# A nanobody meets a KTSC domain

The target is a KTSC domain-containing protein from Bacillaceae: MQLQAINSSKIEAVGYDNNGMILRLKFKYITCDYYEVPSEVYRNFMAASSKNGYFTKHIKNSYRYCIV

The starting binder is a nanobody (VHH): QVQLQESGGGLVQPGGSLRLSCIASGRTFGINDMGWFRQVPGKERTFVSGINWRGGTTYYVNSVKGRFTISRDRAKNTVYLQMNSLKPEDTAVYYCAALVNGPDNIYWGQGTQVTVSS

In silico complex, binder last:
């Protein structure tokens, strides 16, 4: 999965595997895979004016994650 | 505020073993994961191993799989890292870390030096 850099104070890069429904978020020190993330959530995250805000509101506590 | 205190670092020969411990104190409610990072001079801290606090799922960077084992004792708020078959490239300052209320919020210990040298 390829990561693309984004403009966010906490999240440095993001990738999405549409077939696996996996959202990969790279923070400063760790990278996390969020599971069972619909592609609509990924698209809305990428379109959000505040990536940190969208993450906190819609992703952080809504999907399981593992450190990779 | 969570405070983390590491212990167990030291000097060991290649092939040797060390066991690191980290005790969490303070506002420990909300710990999601605990784990270990390491840092060599001039480089950023890198992930070594972690454990999900409630579920017990363990994580390892590929270079330590089969050699390092992470475990926890929830009653003591303590995480352990058993490091076996140590190599010179494992030399670093090892930091205990806690993810509190999500992966975007990390608390750190002071670090403990691990040196693997012949």
């Amino acid at each position: 999965m390829q990561l693309q850099a984004i403009n966010s104070s906490k999240i440095e890069a993001v990738g999405y595997d549409n077939n696996g429904m996996i959202l990969r978020l790279k923070f400063k020190y760790i990278t996390c895979d969020y599971y069972e993330v619909p592609s609509e959530v990924y698209r809305n995250f990428m379109a959000a004016s505040s990536k940190n805000g969208y993450f906190t509101k819609h992703i952080k506590n809504s999907y399981r994650y593992c450190i990779v | 505020q969570v405070q983390l205190q590491e212990s167990g670092g030291g000097l060991v020969q290649p092939g040797g073993s060390l066991r690191l411990s980290c005790i969490a104190s303070g506002r420990t409610f909300g710990i999601n994961d605990m784990g270990w990072f390491r840092q060599v001079p001039g480089k950023e801290r890198t992930f070594v191993s972690g454990i999900n606090w409630r579920g017990g799922t363990t994580y390892y960077v590929n270079s330590v799989k089969g050699r390092f084992t992470i475990s926890r004792d929830r009653a003591k708020n303590t995480v352990y890292l058993q490091m076996n078959s140590l190599k010179p490239e494992d030399t670093a300052v090892y930091y205990c870390a806690a993810l509190v209320n999500g992966p975007d919020n990390i608390y750190w210990g002071q670090g403990t030096q691990v040196t693997v040298s012949s």

The site combines strand residues of the target, including I30, C32, Y65, C66 and I67, with F55 on a helix and K10, F27, Y29 and K60 in loops. The nanobody meets it with its binding loops, CDR1 to CDR3, and part of its framework. Numbering is sequential along each chain, with no antibody scheme applied.

All structures and binding effects here are computed predictions, not laboratory measurements. Each round modifies the best design so far, called the template, and is compared with it.

## CDR3 at the lysines, CDR2 at the target's C-terminal end

Round 1 makes the substitution N101G in CDR3, and predicted affinity is essentially unchanged. The asparagine has a backbone hydrogen bond to target K60, while glycine only grazes target K60 and N61. That bond appears to be dispensable, and the starting design remains the template.

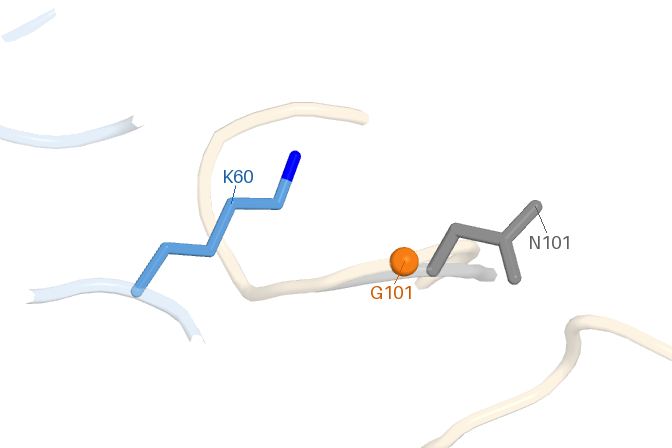
N101G beside target K60, with the old side chain in gray, the new residue in orange and the target in blue. Throughout, dashed lines are the polar contacts of just the one model drawn; some don't hold up in repeat predictions, and the text doesn't count them.

Round 2 tries T57R in CDR2, and the design ranks higher. Threonine has no lasting contact with the target, whereas the longer arginine rests against target C66. Elsewhere, binder D33 loses its hydrogen bond to target Y65, so the contacts give no clear explanation for the gain. T57R enters the template.

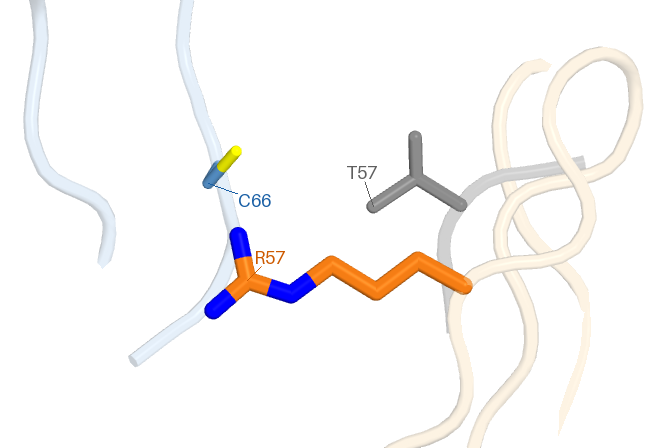
T57R shown with target C66.

In round 3, D104V in CDR3 makes predicted affinity fall sharply. The aspartate forms salt bridges with target K10 and K60 while lying against target F27 and F55. With valine, the nanobody cannot be placed reliably on the target. A likely cause is that an uncharged, branched side chain offers the lysines nothing to pair with.

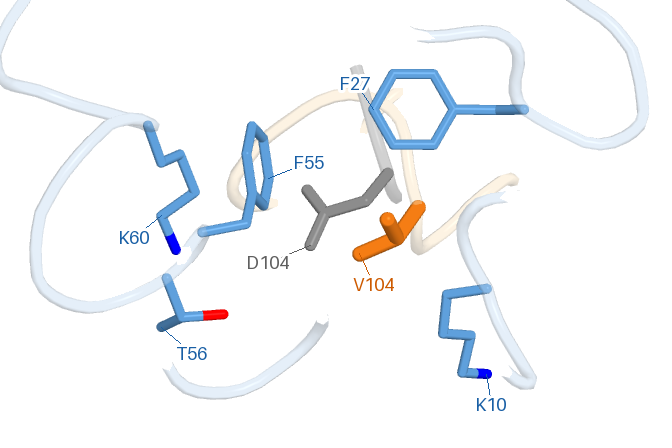
D104V among target K10, F27, F55 and K60.

Round 4 brings Y59V to CDR2, and the modelled interaction gets stronger. The template's tyrosine touches target I67, while valine touches both I67 and V68. Binder D33 also regains its hydrogen bond to target Y65, and binder F47 settles against I67 again. A compact hydrophobic residue may fit these aliphatic neighbours better than a large ring does. The template now carries T57R + Y59V.

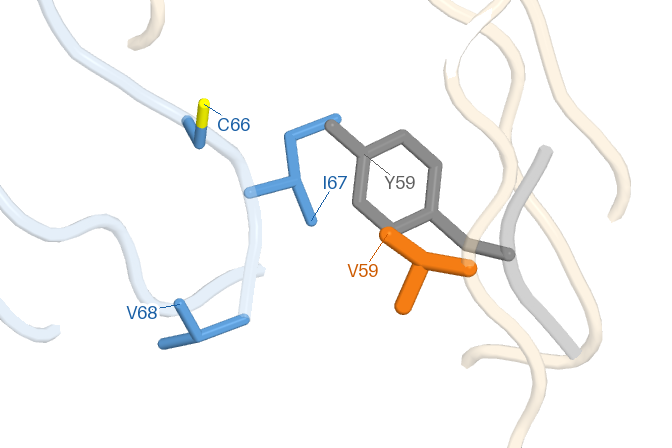
Y59V next to target C66, I67 and V68.

## The hydrophobic face under CDR3, and CDR1

Round 5 tests L99Y in CDR3, which ranks far lower. Leucine lies against target I30 and I67, a natural match of aliphatic side chains. The tyrosine variant yields no dependable model of the complex, perhaps because its long, rigid ring does not fit the same space. The template keeps L99.

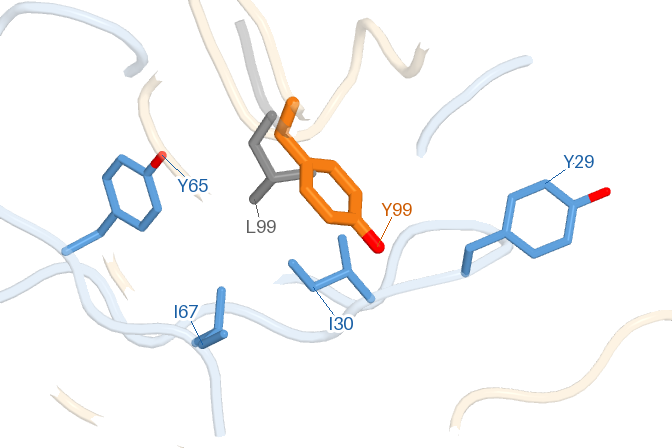
L99Y with target Y29, I30, Y65 and I67.

With P103L, also in CDR3, round 6 underperforms badly in silico. Proline nestles among target F27, C32, Y34, F55 and Y65, a largely aromatic pocket, and the leucine variant has no convincing binding position. Hydrophobicity alone seems insufficient here. Proline's small ring probably fits the pocket while also restraining the loop's backbone, and it stays.

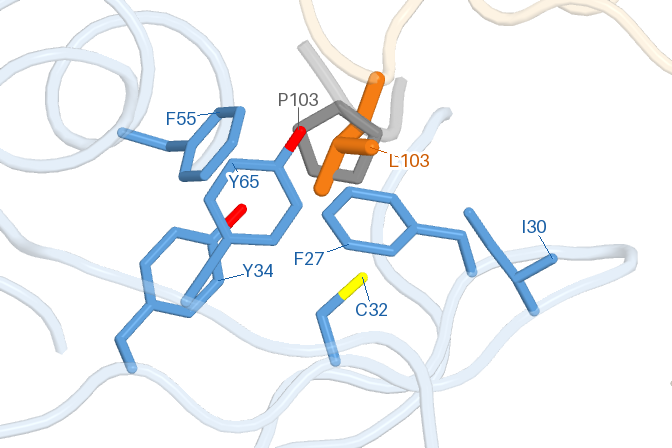
P103L amid target F27, C32, Y34, F55 and Y65.

Round 7 combines F29S + N101G, in CDR1 and CDR3, and predicted affinity rises. Binder position 29 has no persistent target contact before or after. Glycine again trades the backbone hydrogen bond to target K60 for a faint touch on K60 and N61, and binder N32 gains a hydrogen bond to target Y65.

N101G alone is neutral in round 1, so an indirect effect of F29S on the shape of CDR1 is plausible. The template differs between those rounds, however, and the credit belongs to the pair. Both substitutions are carried forward.

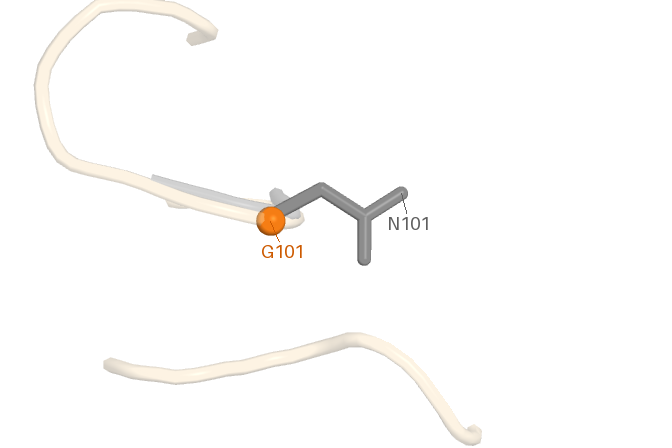
N101G, with no target residue near enough to be drawn.

Round 8 applies L99Y to the updated template, and it is again expected to reduce affinity greatly. Leucine's packing against target I30 and I67 gives way to a complex too uncertain to interpret. The same result on different templates suggests a local problem with tyrosine.

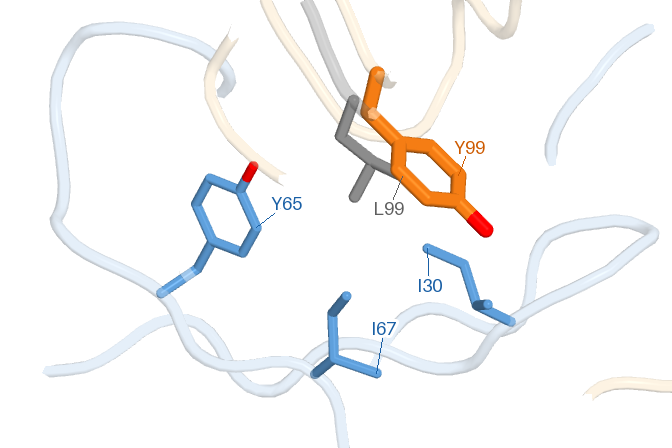
L99Y beside target I30, Y65 and I67.

Round 9 pairs L99Q + D104T in CDR3, and the design ranks far below the template. Glutamine puts a polar group where leucine meets target I30 and I67, and threonine removes the charge that pairs with target K10 and K60. No trustworthy bound arrangement emerges, and either substitution, or both, could be responsible.

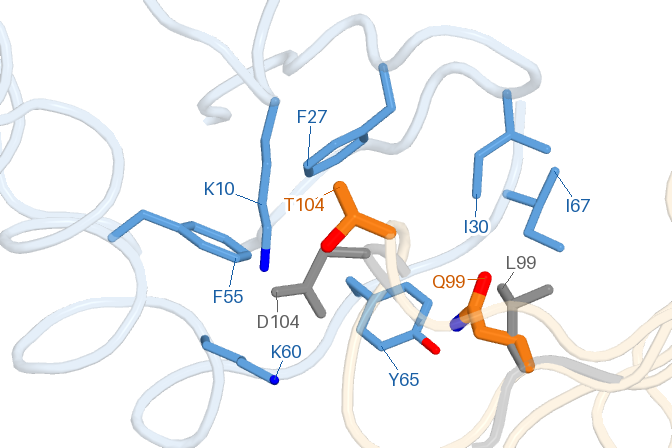
L99Q + D104T laid onto the template's pose, with target K10, I30, K60 and I67.

## Along the target's strands and around K60

Round 10 makes the reversal V59Y in CDR2, and the modelled interaction gets much weaker. Tyrosine leans on target C66 instead of valine's partners, I67 and V68, and binder I106 loses contact with target Y29. Together with round 4, this suggests that the smaller side chain lets the nanobody sit better against the end of the strand. V59 is retained.

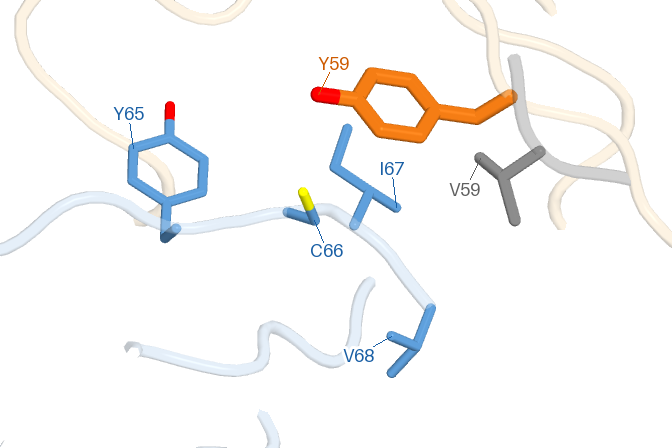
V59Y alongside target Y65, C66, I67 and V68.

In round 11, G101L in CDR3 lowers predicted affinity. Where glycine only brushes the target, leucine restores the backbone hydrogen bond to target K60, so the contacts do not explain the loss. Since asparagine makes that bond and ranks level with glycine in round 1, the cost may lie in leucine's bulky, hydrophobic side chain. G101 stays.

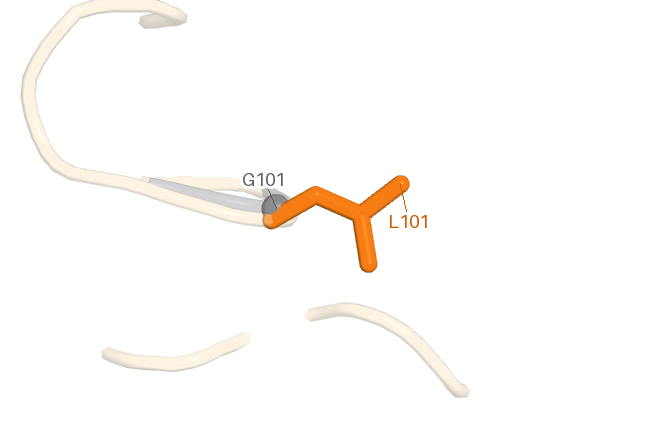
G101L, with no target residue within drawing distance.

Round 12 introduces L99N in CDR3, and predicted affinity falls steeply. Asparagine gives up the packing against target I30 and I67 and hydrogen bonds to target Y65. Binder R57 also gains a hydrogen bond to the backbone of I67, and binder P103 reaches I30. These additions apparently cannot replace a leucine that shields the isoleucines from water.

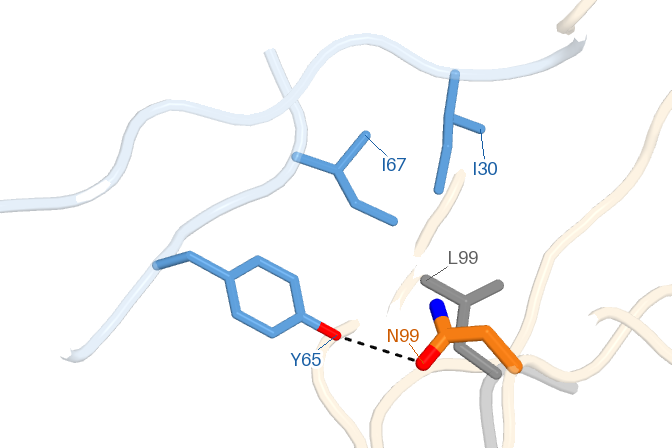
L99N with target I30, Y65 and I67.

Round 13 changes CDR2 and CDR3 with R57I + D104L, which underperforms by a wide margin in silico. Isoleucine loses arginine's contact with target C66. Leucine lies against target K10, F27 and F55 but cannot form salt bridges. Further away, binder N32, V59 and L99 let go of target Y65, V68 and I67, respectively. This round alone cannot divide the loss between the substitutions, and neither is kept.

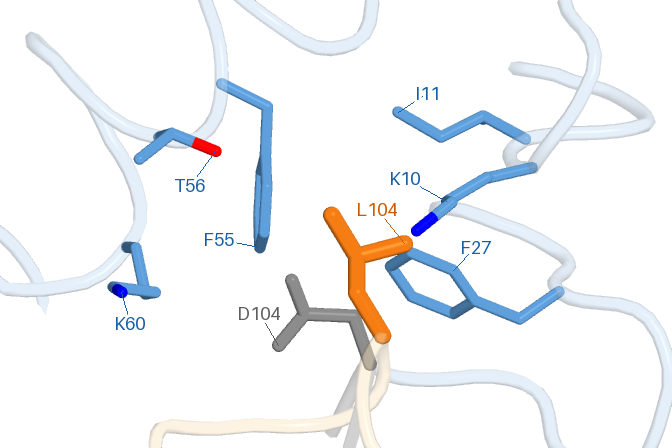
D104L among target K10, F27, F55 and K60.

Round 14 tests R57V alone, and the design ranks about level with the template, which keeps R57. Valine makes no stable target contact, so arginine's touch on target C66 seems to matter little in itself. Because valine resembles isoleucine, this also points to D104L as the likelier source of the loss in round 13.

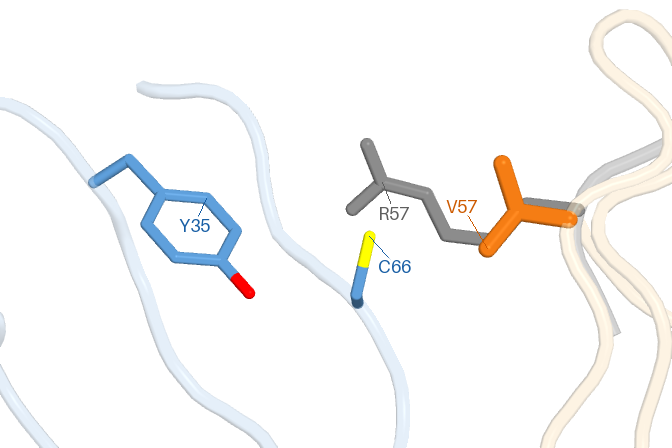
R57V near target Y35 and C66.

D104N, the CDR3 substitution in round 15, is expected to reduce affinity substantially. Asparagine still lies against target F27 and F55 and hydrogen bonds to K60, but the salt bridges to K10 and K60 disappear, as does the bond from binder N32 to target Y65. Asparagine has nearly the shape of aspartate without its charge, making this the clearest sign that the negative charge matters. D104 remains.

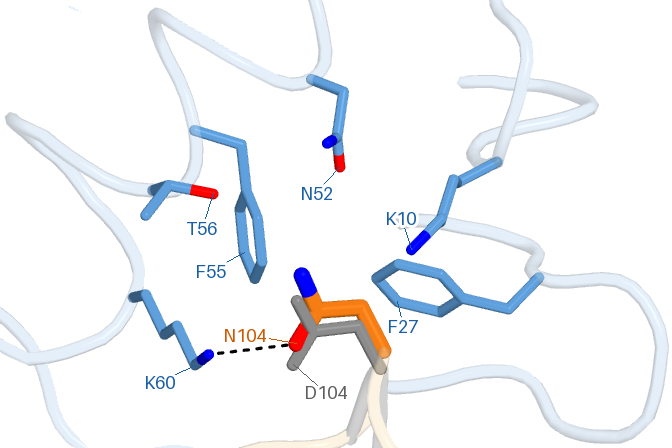
D104N with target K10, F27, F55 and K60.

## The binding loops around target Y65 and I67

Round 16 joins V59W + P103V, in CDR2 and CDR3, and ranks much lower. Tryptophan contacts target C66 and I67 but misses V68. Valine at binder position 103 keeps target F27, C32 and Y65 and adds I30, yet loses Y34 and F55. Binder I106 shifts from target Y29 to I30, and binder N32 loses its bond to Y65. Extra bulk at 59 and a poorer pocket fit at 103 are both plausible causes.

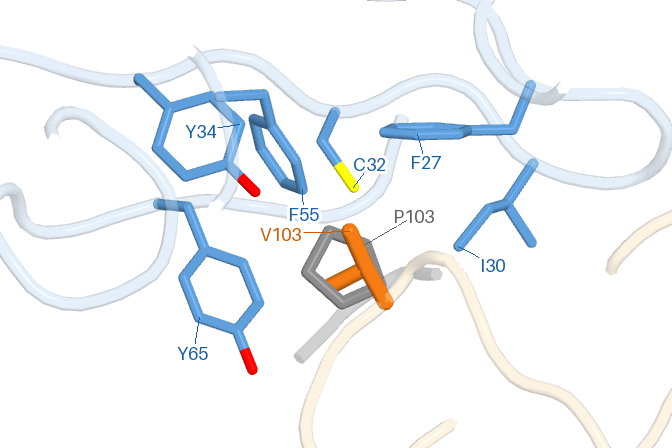
P103V amid target F27, I30, C32, Y34, F55 and Y65.

Round 17 shortens side chains in the same loops with V59G + L99V, and the modelled interaction gets far weaker. Glycine loses target V68 and scarcely reaches I67, while valine only skims target I30 and I67. Binder P103 slips from target Y34 and Y65 toward I30, and binder N32 releases Y65. New packing, including binder I106 against target I30, does not compensate. Together, the smaller residues probably leave the hydrophobic strands poorly covered.

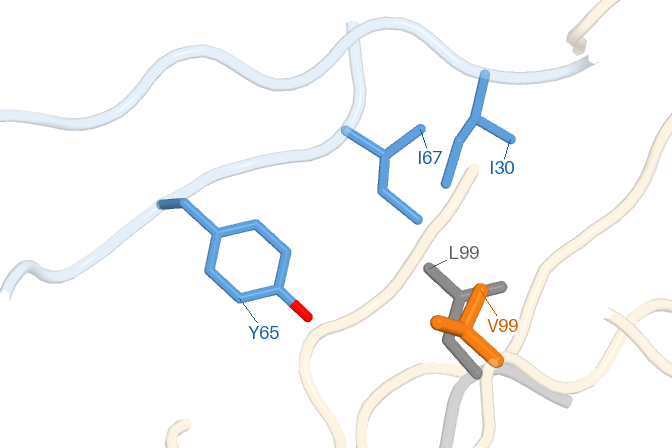
L99V beside target I30, Y65 and I67.

Round 18 tries D33E + G102Y, in CDR1 and CDR3, and predicted affinity falls a long way. In the template, binder D33 hydrogen bonds to target Y65 and rests on I67, while binder G102 sits at the edge of contact with target K60 and Y65. The variant has no reliable docked position. Glutamate may be too long for the bond, or tyrosine may distort a turn suited to glycine, but their effects cannot be separated.

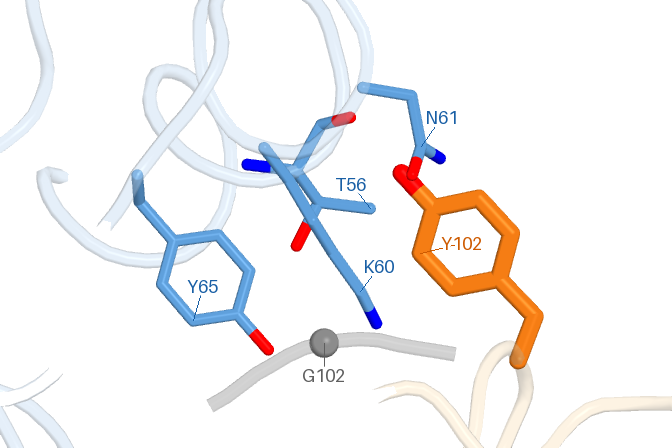
G102Y laid onto the template's pose, with target T56, K60, N61 and Y65.

## The whole interface

The best design is the template from round 7, carrying F29S + T57R + Y59V + N101G. It ranks far above the starting nanobody, and its interface is predicted with confidence.

Its sequence is: QVQLQESGGGLVQPGGSLRLSCIASGRTSGINDMGWFRQVPGKERTFVSGINWRGGRTVYVNSVKGRFTISRDRAKNTVYLQMNSLKPEDTAVYYCAALVGGPDNIYWGQGTQVTVSS

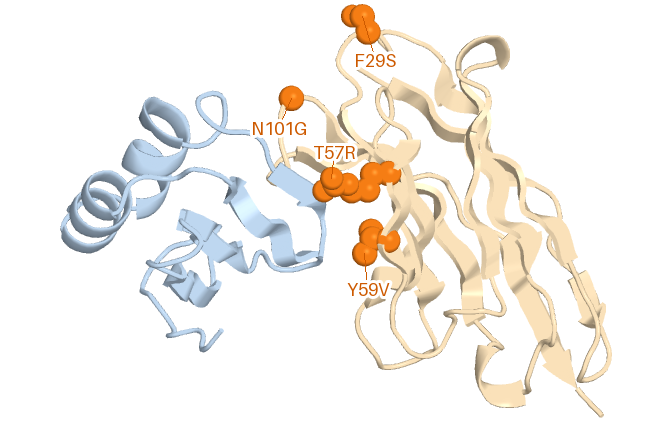
The final complex, with the target in pale blue, the binder in pale orange and the substituted side chains as orange spheres.

The predictions favor a binder anchored by CDR3, with a negatively charged aspartate at 104 for target K10 and K60, a compact proline at 103 for the aromatic pocket, and a leucine at 99 for target I30 and I67. In CDR2, they prefer a small, branched hydrophobic residue at 59, with valine reaching target I67 and V68. Position 57 accepts arginine or valine about equally, and 101 accepts glycine or asparagine but disfavors leucine.

Around this core, binder N32 and D33 hydrogen bond to target Y65. Binder F37, R45, I106 and W108 gather around target Y29, and binder F47 meets I67, although no round substitutes these packing residues.

The changes to avoid, according to the predictions, are removing the charge at 104, replacing the proline at 103, placing a polar or aromatic residue at 99, and putting a large ring at 59. On this surface, they favor matching size and charge over simply adding hydrogen bonds or bulk.